# Side-chain changes in a minibinder against a Dojkabacteria phosphohydrolase

The target is a response regulator receiver modulated metal dependent phosphohydrolase from Candidatus Dojkabacteria, or possibly one domain of it.

Target sequence: MSKDSNAVLIIEDEKDLLEKHSEIIKSGGYYCINFASGQKGLEYLSKNKGVIDIVVLDLFMDGLDGLDVLRAIKANPSKYGELPVIILTTVASEAIIKEAFESGASSYLLKSQVEKGGLTEELAKYT

Starting binder: MVERLIRRIKNLIIRALDVLEKSGDRRELSRIDAGLYYTWRALKRAGAPPEVARKYKHEIKAVLELIQ

Co-folded model of the target and the binder:
Amino acid sequence: MSKDSNAVLIIEDEKDLLEKHSEIIKSGGYYCINFASGQKGLEYLSKNKGVIDIVVLDLFMDGLDGLDVLRAIKANPSKYGELPVIILTTVASEAIIKEAFESGASSYLLKSQVEKGGLTEELAKYT
Amino acid sequence: MVERLIRRIKNLIIRALDVLEKSGDRRELSRIDAGLYYTWRALKRAGAPPEVARKYKHEIKAVLELIQ
């Protein structure tokens, strides 16, 4: 139903990167809703179930960090929806990657790979 | 507790730079990567002022980019 109008929520607390990655998402043909706060991202999801098709989530954030947000989403599907979550982060540790997938991440992408088209390729897997 | 966590972050950063300069040992760098992230999460949970947590977040992210 929403294949040509899929909506991506991106959560990234660094404003310049949030804007840059949001523009990449839009250029891929997606609606993009963005927040600089994990708390505000979760609030949006709970109030707007069914609007977002995919979450793109940084781990390394002030306040609620990305692992906290990921766990909240995956532990509470009735509150937030059953959403694929793509981690997009600078953290490359095997231990952290394993923890993210164990917590329910759908994909794990390094920020260094975004400019090579990696984000739009990854989003296409879930649309 | 905050002061000890800050000291650990600083020591891990120094160690990462030393490993990068000398050996480039990817297993050691991976452990430091995890250590930096987990210690920073602990710093937030220990109640560090938000601006202190942000300062170390930026310093850690710069080091993680060098590791990659």

All structures and effects described here are predictions, and none comes from a binding measurement.

## Step 1: H58K

H58, in helix 3 of the binder, formed a hydrogen bond with target E14. Replacing it with lysine was predicted to be neutral. K58 made no lasting contact with the target, which suggests that the bond contributed little. The starting design remained the current lead.

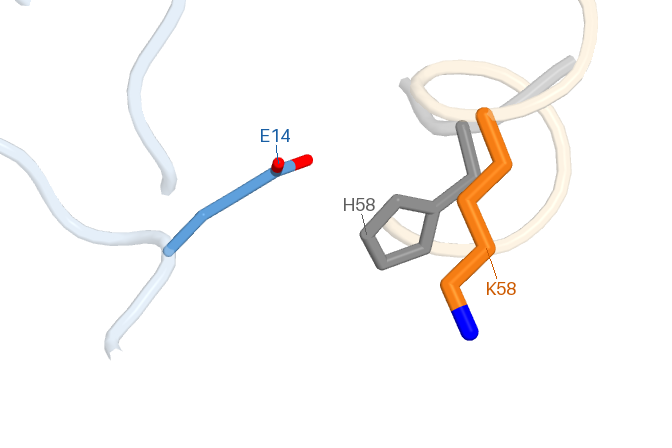
H58K near target E14, with the old side chain in gray, the new one in orange and target residues in blue. Only one of the repeated predictions is pictured each time, with dashes for its possible hydrogen bonds; the text goes by what most predictions agree on, which may be fewer bonds.

## Step 2: K44Q

In binder helix 2, K44 donated hydrogen bonds to the backbone of target M61 and G63. Glutamine was computed to leave binding essentially unchanged and was not adopted. Q44 kept the G63 bond and lay against target D62 and G63, while binder S30 and A34 gained contacts elsewhere. An uncharged donor apparently sufficed.

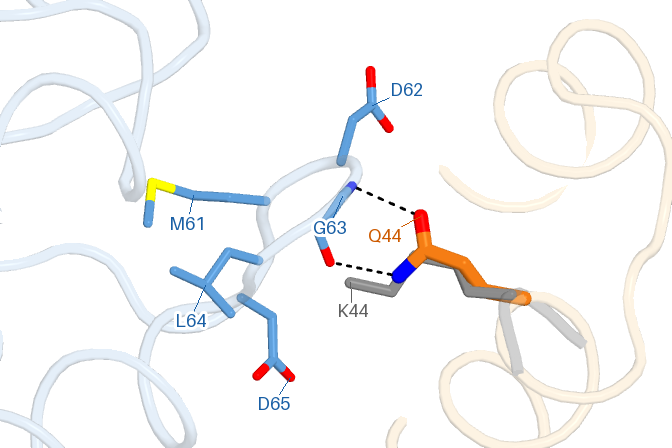
K44Q beside target M61, D62, G63, L64 and D65.

## Step 3: W40I+R41A

Binder W40 rested on target F60 and M61. Its helix 2 neighbor R41 touched target L67 and formed salt bridges with D65 and D68. The pair of changes was predicted to be strongly deleterious, and no reliable complex emerged. Lost aromatic surface, lost charge pairing or both could have been responsible.

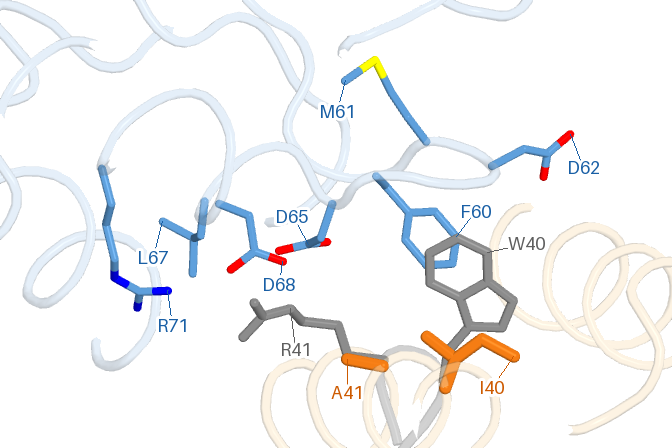
W40I+R41A with target F60, M61, D62, D65, L67, D68 and R71.

## Step 4: S30D

S30, in binder helix 2, only grazed target S93 and E94. Aspartate was predicted to strengthen binding, and this variant became the current lead. D30 settled against both residues, hydrogen bonding to S93 through its own backbone and also to the backbone of E94, while binder A34 reached target I96. Closer seating may have outweighed the like charge of E94, although similar contacts had brought no gain in step 2.

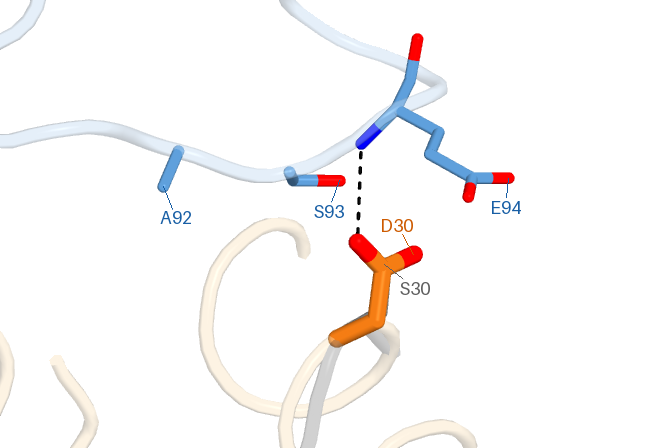
S30D next to target A92, S93 and E94.

## Step 5: W40Y

The indole of binder W40 covered target F60 and M61. Tyrosine in its place was computed to be neutral, leaving the lead unchanged. Y40 retained F60 and exchanged the M61 contact for a hydrogen bond to target D62, while binder L64 lost touch with F60. The polar gain may have offset the reduced packing.

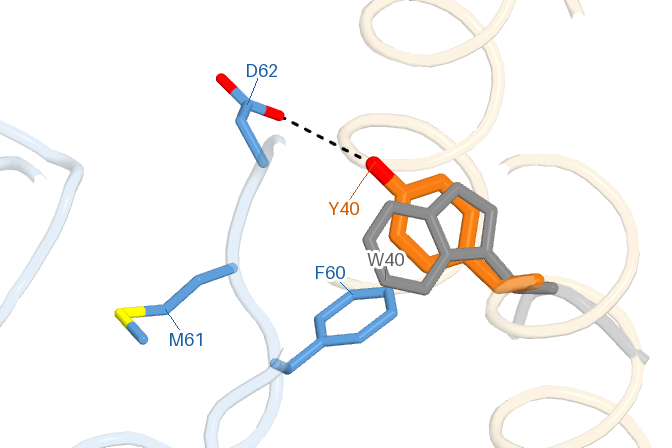
W40Y with target F60, M61 and D62.

## Step 6: Y37D+K44H

From helix 2, binder Y37 nestled among target L59, F60, L67, V91 and I96 and hydrogen bonded to D65. Binder K44 engaged the backbone of target M61 and G63. Together the changes were computed to be highly unfavorable, with no trustworthy binding mode. A carboxylate would plausibly suit that hydrophobic patch poorly, but its effect was not separated from that of the histidine.

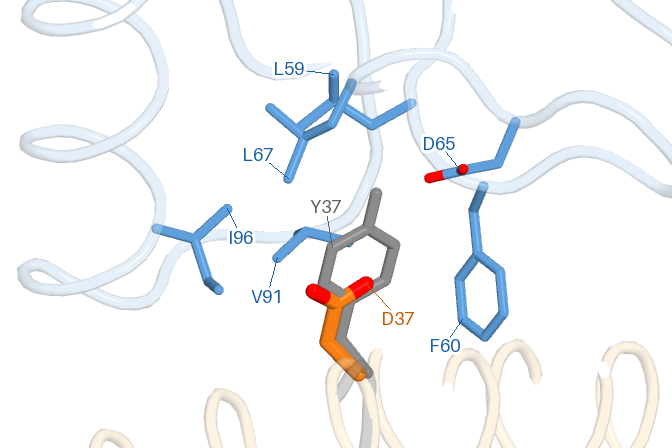
Y37D, laid onto the earlier design's pose, with target L59, F60, D65, L67, V91 and I96.

## Step 7: R41F

Binder R41 paired with target D65 and D68 and leaned on L67, despite the nearby positive charge of R71. Phenylalanine was predicted to weaken binding severely, and the binder could not be placed with confidence. A ring offers bulk but cannot pair with carboxylates, so the salt bridges were probably important.

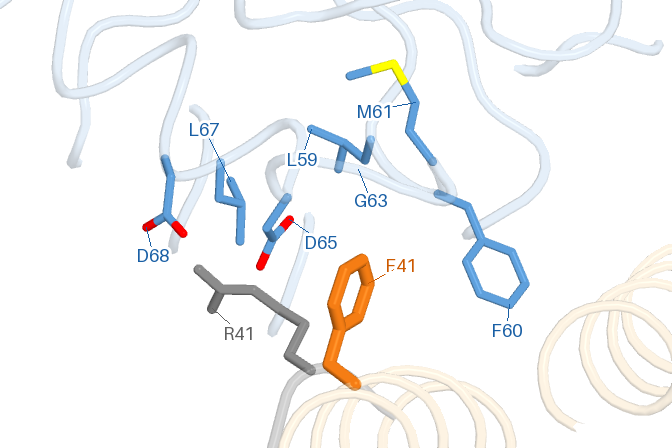
R41F among target L59, F60, M61, G63, D65, L67 and D68.

## Step 8: K61R

In the current lead, K61 of helix 3 formed a salt bridge with target D58 and contacted both the side chain and backbone of F60, close to target K111. The change to arginine was predicted to be neutral and was not kept. R61 preserved these interactions and added a salt bridge to target E14 and contact with T90. Either long cation seemed adequate.

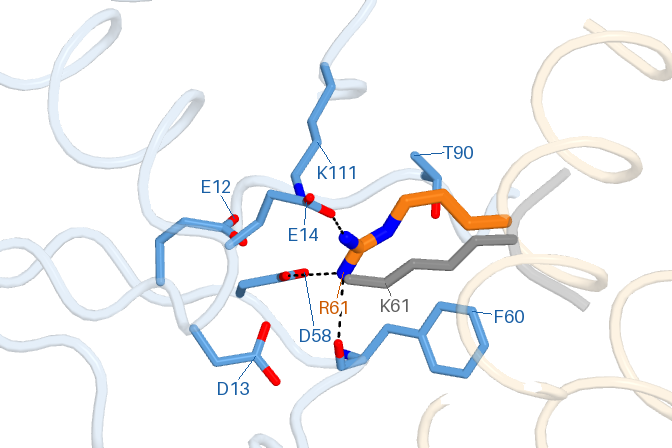
K61R with target E12, D13, E14, D58, F60, T90 and K111.

## Step 9: I60Q

Binder I60, also in helix 3, lay against target F60. A large weakening of binding was predicted for glutamine. Q60 still touched F60, and binder L64 lost its contact with target V91. These small differences hardly explain so large an effect, though a polar amide may be a poor partner for the ring.

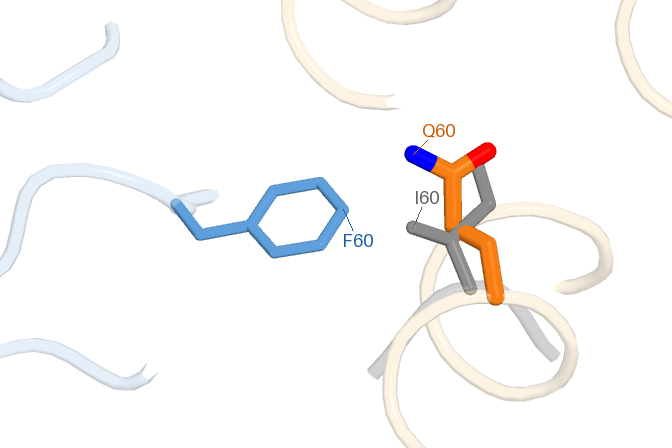
I60Q against target F60.

## Step 10: K57I+K61R

In helix 3, binder K57 bridged target D13 and D62 and ran alongside F60, while binder K61 paired with target D58. The combination was computed to be unfavorable. I57 touched target F60, M61 and D62 without forming salt bridges, and R61 switched to D13 and E14. Because K61R alone had been neutral, losing K57 was the likelier cause.

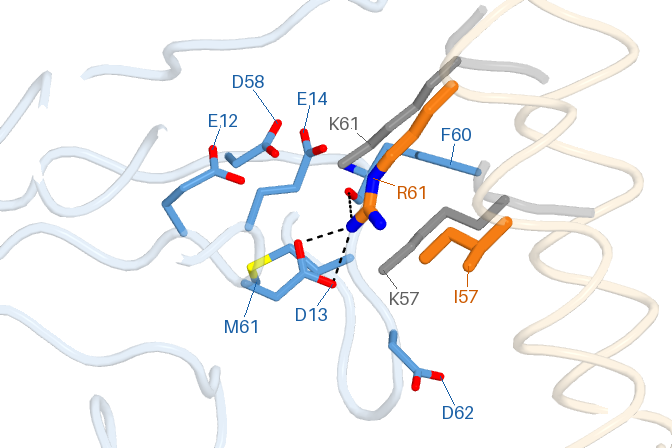
K57I+K61R with target E12, D13, E14, D58, F60, M61 and D62.

## Step 11: R41E

The positive charge of binder R41 was matched by target D65 and D68. Reversing it was predicted to be strongly deleterious. E41 lay against the like-charged D65, and binder D30, A34 and Y38 each lost contacts. Together with R41F, this suggested that the site needs a cation, with repulsion a possible further penalty here.

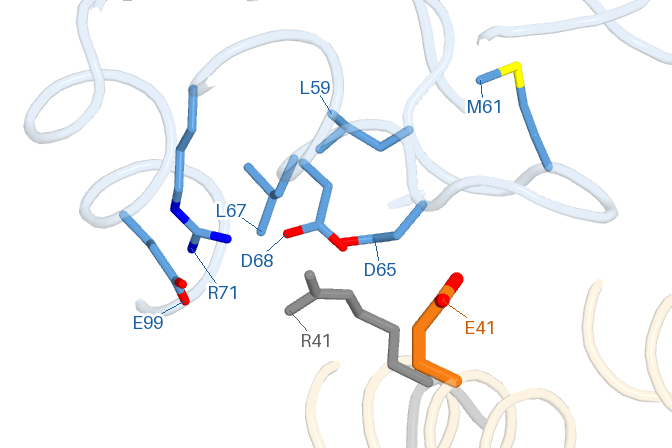
R41E with target L59, M61, D65, L67, D68, R71 and E99.

## Step 12: K57R

Binder K57 linked target D13 and D62 beside F60. Arginine was predicted to weaken binding. R57 kept those salt bridges and also reached target E14 and the F60 backbone, but binder D30, A34 and Y38 lost contacts. Charge alone was apparently insufficient, and the larger guanidinium group may have altered how the binder sat.

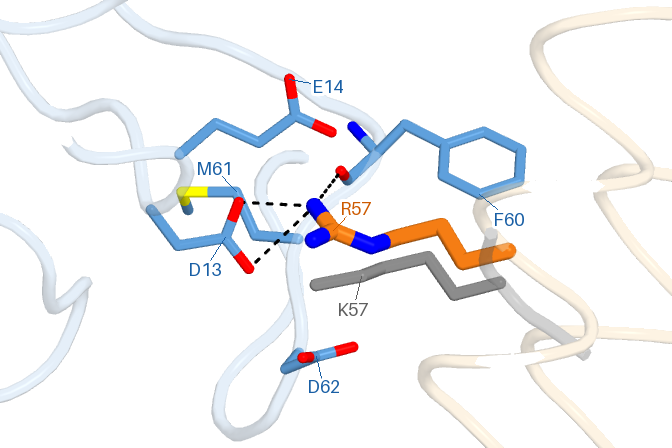
K57R with target D13, E14, F60, M61 and D62.

## Step 13: Y38L+R54L

Binder Y38, in helix 2, touched target I96 and hydrogen bonded to E99, whereas R54, in helix 3, only brushed target D62. This pair was computed to be unfavorable. L38 retained only I96, L54 remained marginal, and binder K57 lost its hold on D62. Either lost interaction, with E99 or with D62, could have mattered.

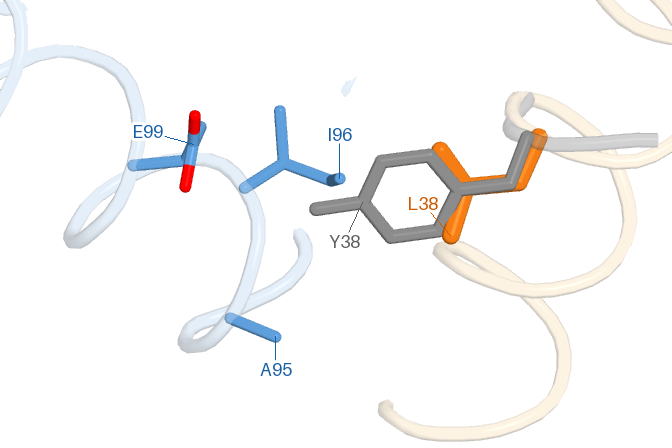
Y38L near target A95, I96 and E99.

## Step 14: Y38L

Here binder Y38, the partner of target I96 and E99, was changed alone. The predicted effect was neutral, and the lead stayed as it was. L38 again touched only I96, so the E99 hydrogen bond appeared dispensable. The loss in step 13 therefore pointed to R54L, alone or in combination, perhaps through its disturbance of binder K57.

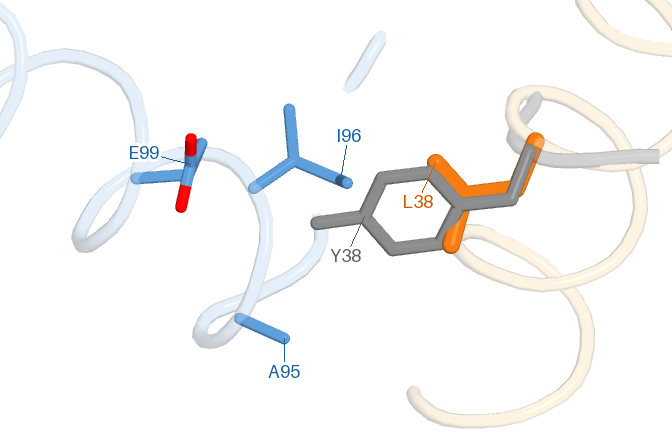
Y38L with target A95, I96 and E99.

## Step 15: K57Y

Binder K57 combined contact with target F60 and salt bridges to D13 and D62. Tyrosine was predicted to be deleterious. Y57 hydrogen bonded to D13 and touched F60, M61 and D62, but the salt bridges disappeared, as did contacts made by binder D30, L64 and Q68. The substitutions at this position together suggested a need for both the charge and the slender shape of lysine.

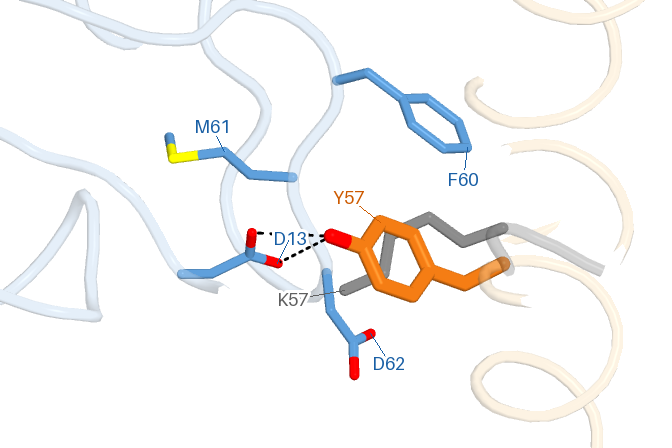
K57Y with target D13, F60, M61 and D62.

## Step 16: I13M+Y37F

Binder I13, in helix 1, had no persistent target contact. Binder Y37 occupied the hydrophobic patch of target L59, F60, L67, V91 and I96, with its hydroxyl bonded to D65. The pair was computed to be favorable and became the current lead, carrying S30D forward.

F37 kept the hydrophobic contacts without the hydrogen bond, and M13 stayed off the target. Binder D30 lost its bond to target S93, and binder A34 left target I96. A less polar ring may suit the patch, or methionine may have helped the binder's own packing; the changes were not tested separately.

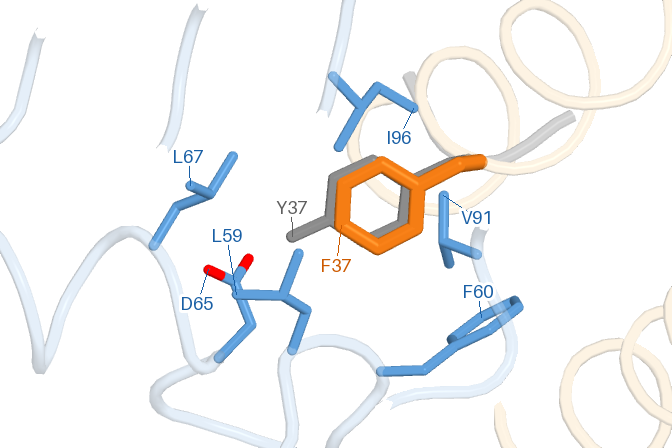
Y37F among target L59, F60, D65, L67, V91 and I96.

## Step 17: D33T

Binder D33, in helix 2, lay against target A92 and S93 and hydrogen bonded to their backbone. Threonine was predicted to be beneficial, making this variant the current lead. T33 touched only S93, and contacts from binder D30 to target E94 and from binder Q68 to target A92 were lost. The contacts do not account for the gain, but an uncharged side chain may cost less to shield from water.

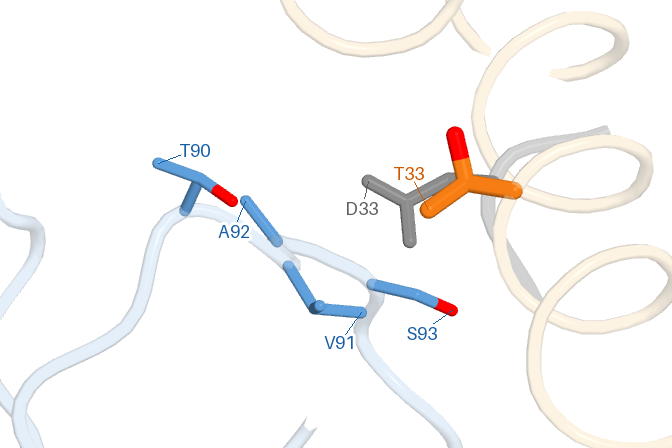
D33T beside target T90, V91, A92 and S93.

## Step 18: F37T+R54E

Binder F37 filled the hydrophobic patch around target F60 and L67, and binder R54 touched target D62. These changes were predicted to weaken binding greatly, leaving no dependable docked structure. Threonine probably covers too little of the patch, and glutamate could repel D62, but their contributions could not be separated.

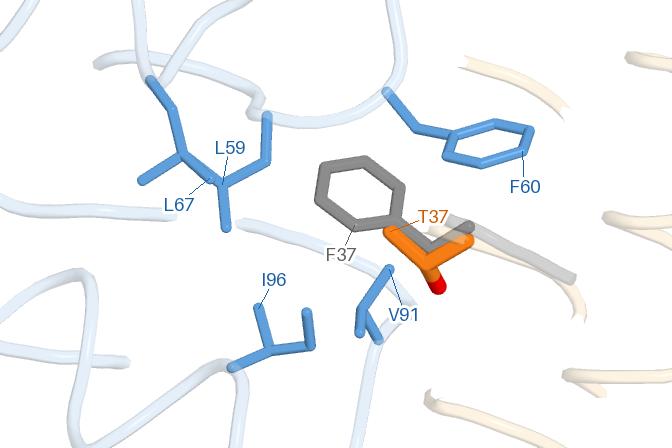
F37T with target L59, F60, L67, V91 and I96.

## Step 19: L20A

Binder L20, in helix 1, made no sustained contact with the target. Alanine was computed to be neutral and was not adopted. A20 likewise stayed out of the interface, which probably explains the tolerance, although binder D30 regained contact with target E94.

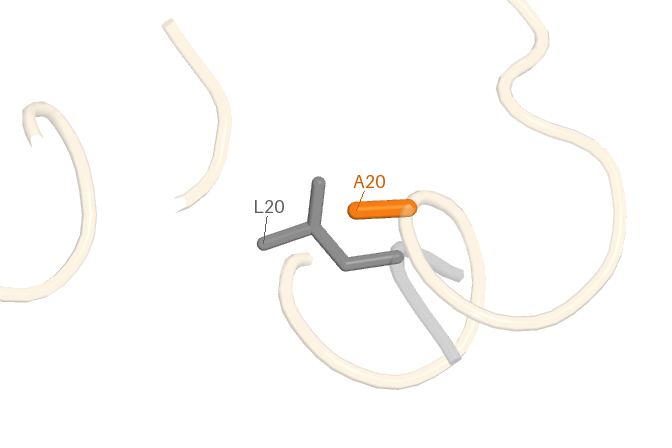
L20A, with no target residue close enough to be drawn.

## The final design and the target's preferences

The best design was the lead from step 17, carrying I13M+S30D+D33T+Y37F. Its complex was modelled with confidence, and it was predicted to bind far better than the starting design.

Final binder: MVERLIRRIKNLMIRALDVLEKSGDRRELDRITAGLFYTWRALKRAGAPPEVARKYKHEIKAVLELIQ

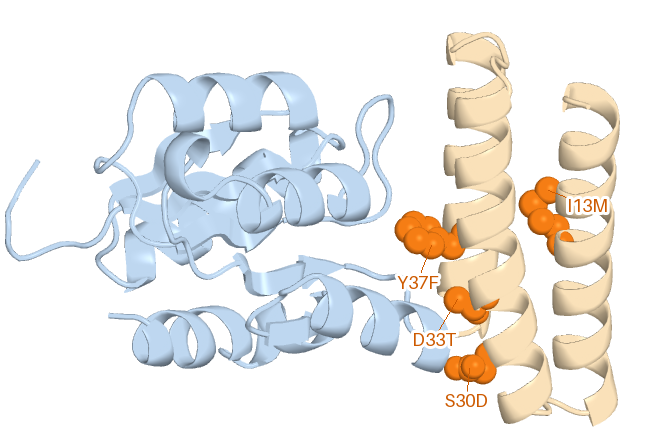
The final complex, with the target in pale blue, the binder in pale orange and the side chains that differ from the start as orange spheres.

The predictions favor a hydrophobic center on binder helices 2 and 3. An aromatic ring at position 37 covers target L59, F60, L67, V91 and I96, with phenylalanine in the best design. Tryptophan or tyrosine at 40 and isoleucine at 60 surround target F60.

Around this center, they favor cations facing the target's acidic residues: arginine at binder position 41 for D65 and D68, lysine specifically at 57 for D13 and D62, and lysine or arginine at 61 near E14 and D58. Binder R54 is probably worth keeping. Along the target's A92 to E94 loop and helix edge, aspartate is preferred to serine at binder position 30, and threonine to aspartate at 33. Positions 20, 38, 44 and 58 each tolerated a substitution.

The predictions argue against removing or reversing the charge at 41, replacing K57 even with arginine, and placing a polar residue such as glutamine at 60. Small polar residues at 37 also look risky, although they appeared only in paired changes. Extra hydrogen bonds and salt bridges did not reliably improve predicted binding.